# Side-chain swaps in a minibinder against glutaredoxin-2

The target was mitochondrial glutaredoxin-2 from Pteriomorphia.

Target sequence: MGLSSSRVPATLNHPQAKFVQQAVAQNCVVIFSKTTCPFCVQTKEIFRNLGIPYAAVELNNHPQGPEIQNYLADVTQARTVPRVFINGNCIGGASDTKTLHKSGQLLDLVGKCHNPQVEQVRS

Starting minibinder: SNMEVFIGPLAIARIGDNYIVGFNLIIVEGGVEISRPVYALMTKSEFKDFIEEFKKQVGDEEEADRIIERNMLKSEEAKRKLLREYEEWKRKQQ

The two are predicted to dock like this:
Amino acid sequence: MGLSSSRVPATLNHPQAKFVQQAVAQNCVVIFSKTTCPFCVQTKEIFRNLGIPYAAVELNNHPQGPEIQNYLADVTQARTVPRVFINGNCIGGASDTKTLHKSGQLLDLVGKCHNPQVEQVRS
Amino acid sequence: SNMEVFIGPLAIARIGDNYIVGFNLIIVEGGVEISRPVYALMTKSEFKDFIEEFKKQVGDEEEADRIIERNMLKSEEAKRKLLREYEEWKRKQQ
């Protein structure tokens, strides 16, 4: 029940592995999300209220969304959204994000990021 | 198509005769949403113009006033924190 593997593996012939690896390497906070998901909205609100930059990949509006979700399920062992990455590491979903926020640990994790704040996520 | 949206004001500090106002900039392109903080340094006159424009965009002057008052920082510590955030952000702009 603990944290999933922290790194996006460089394995396998998943078509979207490179996209996900680049997104999480180039952005401190990446949220794999669906625009219609209330938990995804709540998660984005947490980061916005803290003034923390993020990139949200909206799987329901992304051309490769289903393939991205399948890859994420394989590497994080969870298919649900949101799937939240900080500094290249999966921290979990909405409840995990809320827990880290309440304890103040979310800001600590963001403070350890090596990447520039603003990167474009492009295919 | 691309979309840019400002969310705010989220924090306001009066510093001398000027105001620092914080917003989030949201950019949506190709199924990806980017959110990041942005800031404006305004003279008193510019802040007055901003408030008038904000009221028009909200469409409810009482709600606009509540948002402004709620986000107006009162303590010197909070104002200094916003000033530091603005200066860090400005340095990163080029």

Every structure and binding effect described here was predicted by computation, not measured.

## E33R

Glu33, in the binder's third strand, formed salt bridges with target Lys44 and Arg48, hydrogen-bonded to and lay against Tyr54, and paired its backbone with Ala56. It also sat near the like-charged target Glu58. With arginine here, predicted affinity decreased. The binder docked differently and Arg33 found no lasting contact, probably because a positive side chain was repelled where the acid had been attracted.

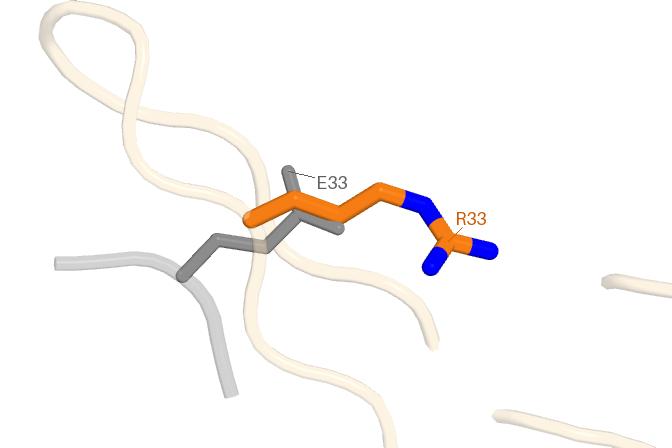
E33R with the old binder overlaid on the new pose, in the close-up colours of gray for the old side chain, orange for the new and blue for target residues, none being near enough to draw here. Dashes in these pictures mark polar contacts in a single prediction; the discussion ignores those that don't recur across predictions.

## G31D

Binder Gly31, in a loop, made a backbone hydrogen bond with target Glu58. The aspartate mutant ranked far lower, and no reliable complex emerged. The loop may have needed glycine's conformational freedom, or the new acid may have repelled Glu58.

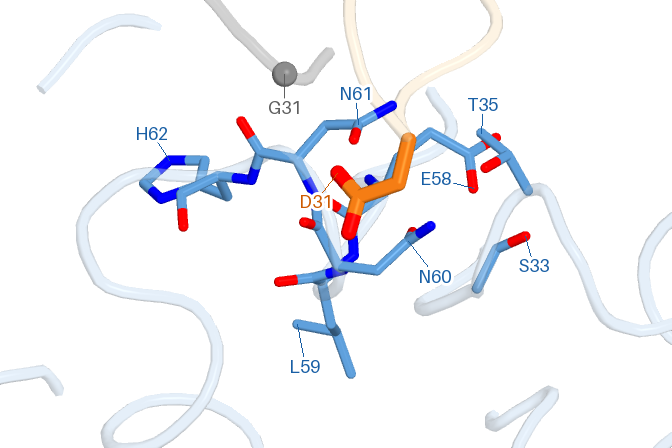
G31D overlaid on the earlier pose, with target residues including Glu58, Asn61 and His62.

## E29G

Glu29, in the binder's second strand, had no steady contact with the target. Swapping it for glycine was expected to reduce affinity sharply. The mutant could not be docked with confidence. Lost contacts did not explain this, though glycine may have loosened the strand leading to Gly31.

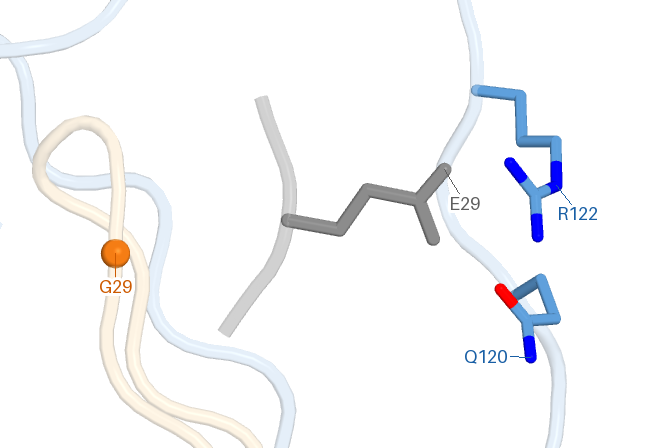
E29G overlaid on the earlier pose, with target Gln120 and Arg122.

## I34T

Ile34, in the binder's third strand, rested against target Ala55. The modelled interaction got much weaker with threonine, and the binding geometry became uncertain. Both residues are β-branched and suit strands, so the loss of nonpolar bulk was the likelier cause.

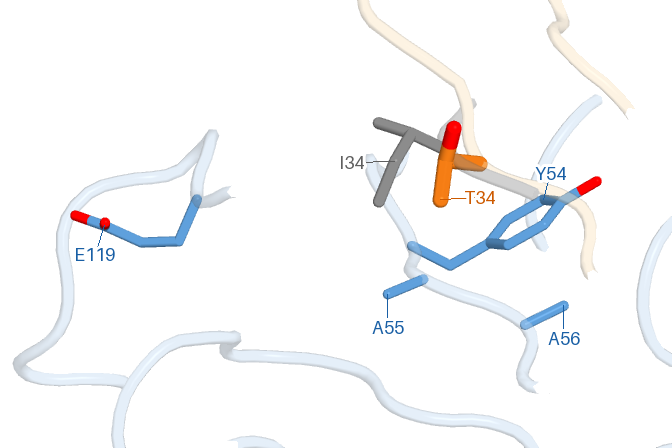
I34T overlaid on the earlier pose, with target Tyr54, Ala55, Ala56 and Glu119.

## V32Y

On the same binder strand, Val32 only grazed target Ala56, Val57 and His62. The tyrosine mutant was predicted to bind far worse and gave no trustworthy pose. Its ring was probably too large for the space.

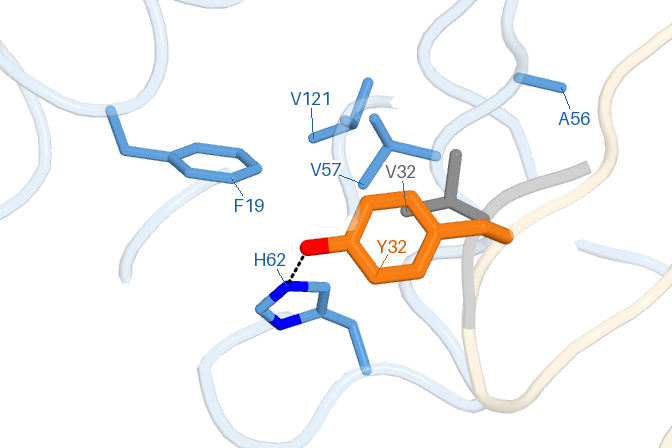
V32Y with target Phe19, Ala56, Val57, His62 and Val121.

## E33M

This swap put methionine in place of binder Glu33, the partner of target Lys44, Arg48 and Tyr54. The mutant ranked lower than the incumbent, still the starting design. The pose changed and Met33 held no stable contact. Since a neutral residue also lost ground, the negative charge itself appeared to matter.

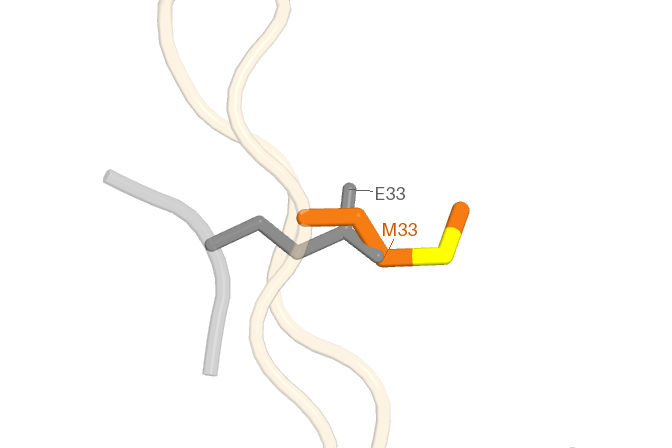
E33M with the old binder overlaid on the new pose and no target residue in range.

## V32I

Binder Val32, in light contact with target Ala56, Val57 and His62, was lengthened to isoleucine. Predicted affinity increased, and this mutant became the incumbent. Ile32 nestled against Val57 and His62. One extra carbon apparently filled space that valine had left, without tyrosine's bulk.

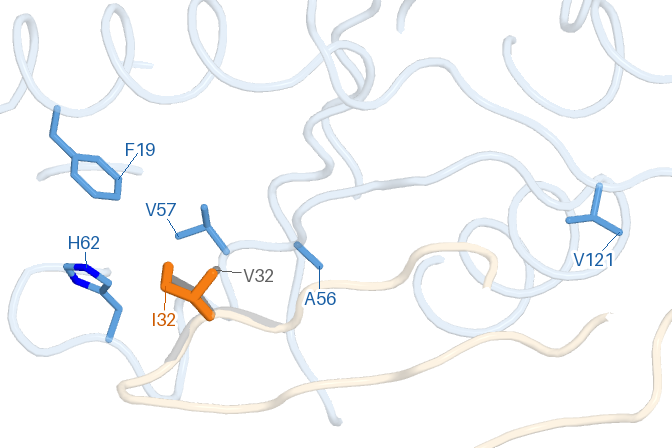
V32I with target Phe19, Ala56, Val57, His62 and Val121.

## P37D

Pro37, further along the binder's third strand, lay against target Pro53. Aspartate was expected to reduce affinity greatly. The binder moved to another pose, in which Asp37 had no persistent partner. A charged group was presumably a poor substitute for a rigid ring on this nonpolar spot.

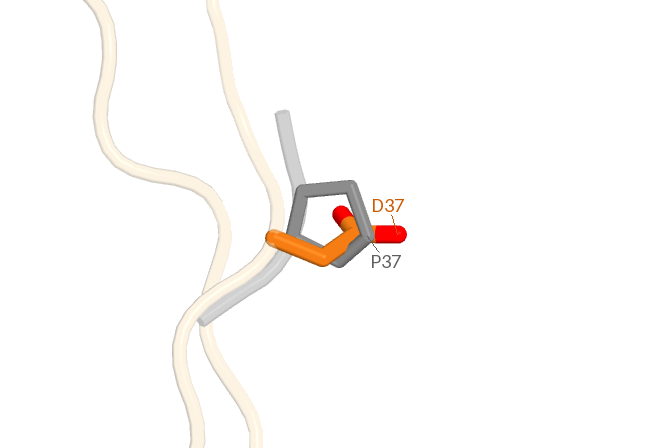
P37D with the old binder overlaid on the new pose and no target residue in range.

## I32E

The incumbent's Ile32, seated against target Val57 and His62, was swapped for glutamate. The modelled interaction got far weaker. The pose shifted, leaving Glu32 without a steady contact. Alongside the tyrosine result, this suggested a site suited to a medium-sized hydrophobic side chain.

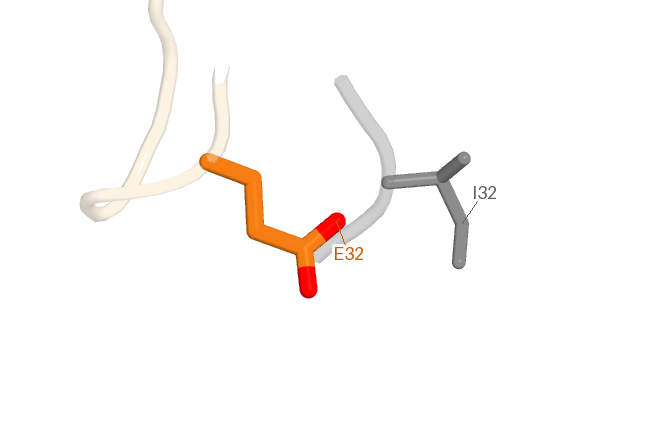
I32E with the old binder overlaid on the new pose and no target residue in range.

## R36Q

In the incumbent, third-strand Arg36 just brushed target Pro53. With glutamine, the binder was predicted to bind worse. Gln36 still skimmed Pro53 and also reached target Val118, so the contacts offered no clear reason for the drop.

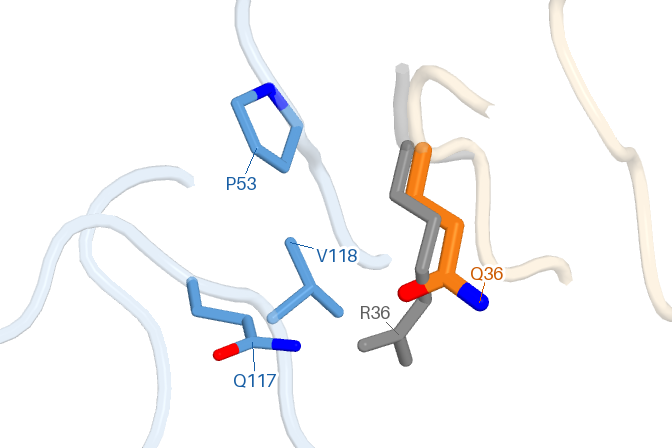
R36Q with target Pro53, Gln117 and Val118.

## L10Q

Leu10, in the binder's first strand, made only glancing contact with target Arg48. The glutamine mutant ranked higher and became the incumbent, keeping Ile32. Gln10 lightly touched target Arg48, Asn49 and Gly51. An amide may have suited this polar edge better than leucine, although no specific bond accounted for the gain.

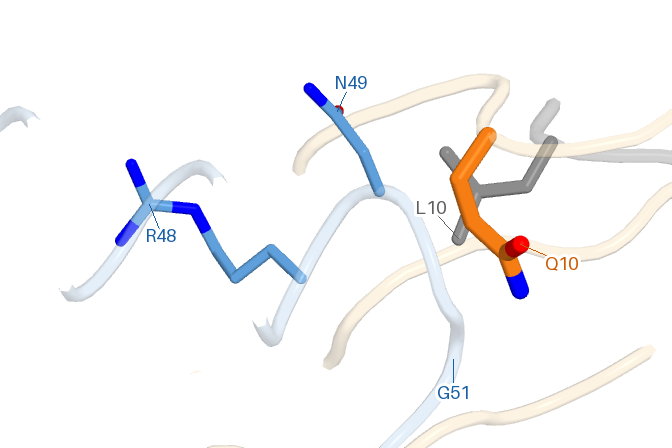
L10Q with target Arg48, Asn49 and Gly51.

## D65Y

Asp65, in the binder's second helix, had no lasting contact with the target. Predicted affinity decreased when it became tyrosine. Tyr65 found no partner either, and binder Ile34 lost a packing contact it had by then made with target Val118. The effect was presumably indirect.

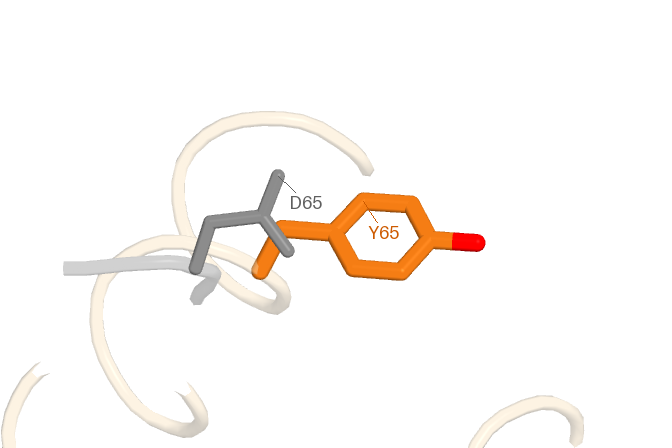
D65Y, with no target residue near enough to draw.

## G8D

Gly8, in the binder's first strand, did not steadily engage the target. Aspartate here was expected to enhance affinity greatly, and it joined Gln10 and Ile32 in a new incumbent. Asp8 only brushed target Arg48, but binder Ile26 now pressed against that arginine. The nearby negative charge may have helped position Arg48, or replacing glycine may have steadied the strand.

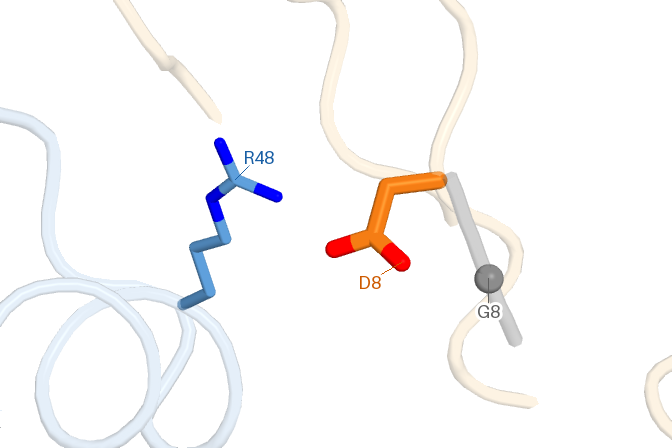
G8D with target Arg48.

## E33K

In the new incumbent, Glu33 still bridged to target Lys44 and Arg48 and contacted Tyr54 and Ala56. Swapping in lysine made the modelled interaction much weaker. The binder again docked differently, with no stable contact from Lys33. Like arginine and methionine, lysine lacked the carboxylate that this basic patch seemed to need.

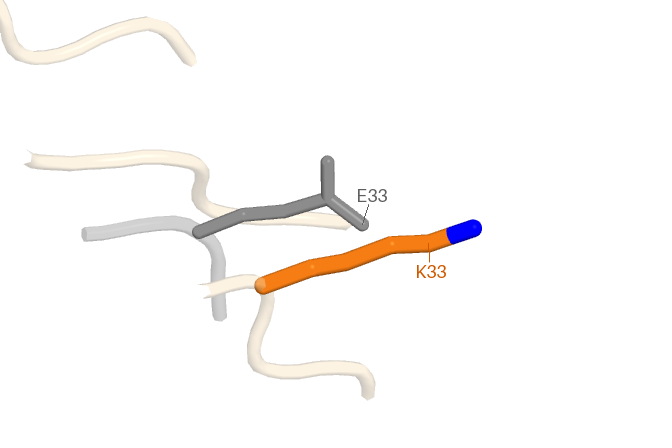
E33K with the old binder overlaid on the new pose and no target residue in range.

## Q10K

Binder Gln10, now grazing target Arg48 and Asn49, was replaced with lysine. Predicted affinity was about unchanged, and the incumbent stayed. Lys10 formed a salt bridge with target Glu45, lay along Arg48 and Asn49, and hydrogen-bonded to Asn49. However, binder Asp8 now sat close to Glu45, and that repulsion may have offset the gains.

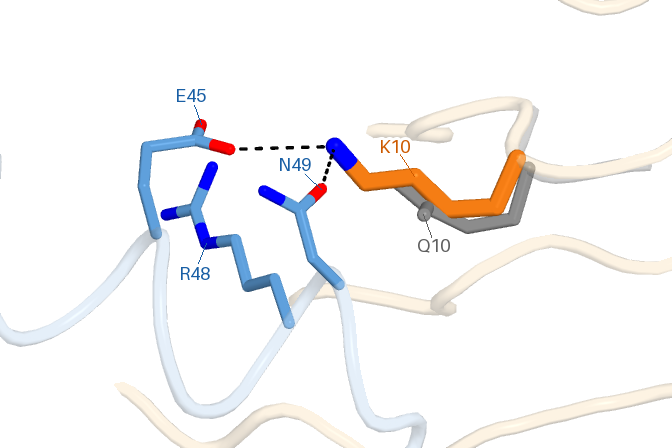
Q10K with target Glu45, Arg48 and Asn49.

## V38I

Val38, in the binder's third strand, had no steady target partner. The isoleucine mutant ranked about level with the incumbent and was not kept. Ile38 did not engage the target either, so the added carbon probably had nothing to fill at the interface.

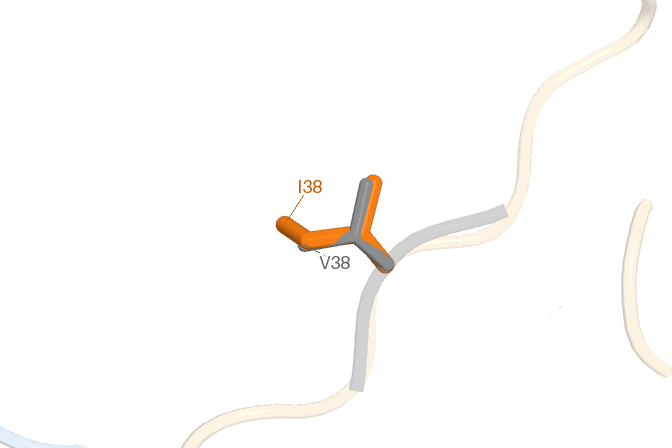
V38I, with no target residue near enough to draw.

## The resulting design

The best design carried G8D, L10Q and V32I. It was predicted to bind far better than the start, with a confidently modelled interface.

Final sequence: SNMEVFIDPQAIARIGDNYIVGFNLIIVEGGIEISRPVYALMTKSEFKDFIEEFKKQVGDEEEADRIIERNMLKSEEAKRKLLREYEEWKRKQQ

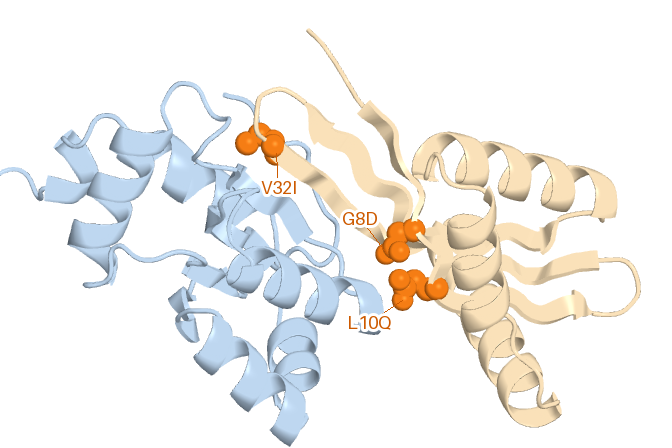
The final complex, with the target in pale blue, the binder in pale orange and the changed side chains as orange spheres.

## What this target wants

The predictions favored a binder whose third strand and preceding loop paired with the target's backbone: Gly31 with target Glu58, Glu33 with Ala56, and Ser35 with Tyr54. Along this stretch they favored glycine at 31 and glutamate at 33, facing target Lys44 and Arg48. Nonpolar side chains supplied the packing, with binder Ile32 against Val57, His62 and Val121, Ile34 against Ala55, Val118 and Gln120, and Pro37 against Gly51 and Pro53.

Target Arg48 was the other focus. Binder Asn24 hydrogen-bonded to its backbone and Ile26 lay against it. Nearby, the predictions preferred aspartate at binder position 8 and a long polar residue, glutamine or lysine, at 10.

They disfavored a basic residue or methionine at binder position 33, a bulky ring or an acid at 32, threonine at 34, and aspartate at 31 or 37. They also favored keeping binder Glu29, Arg36 and Asp65, whose swaps lowered predicted affinity despite little or no direct contact with the target.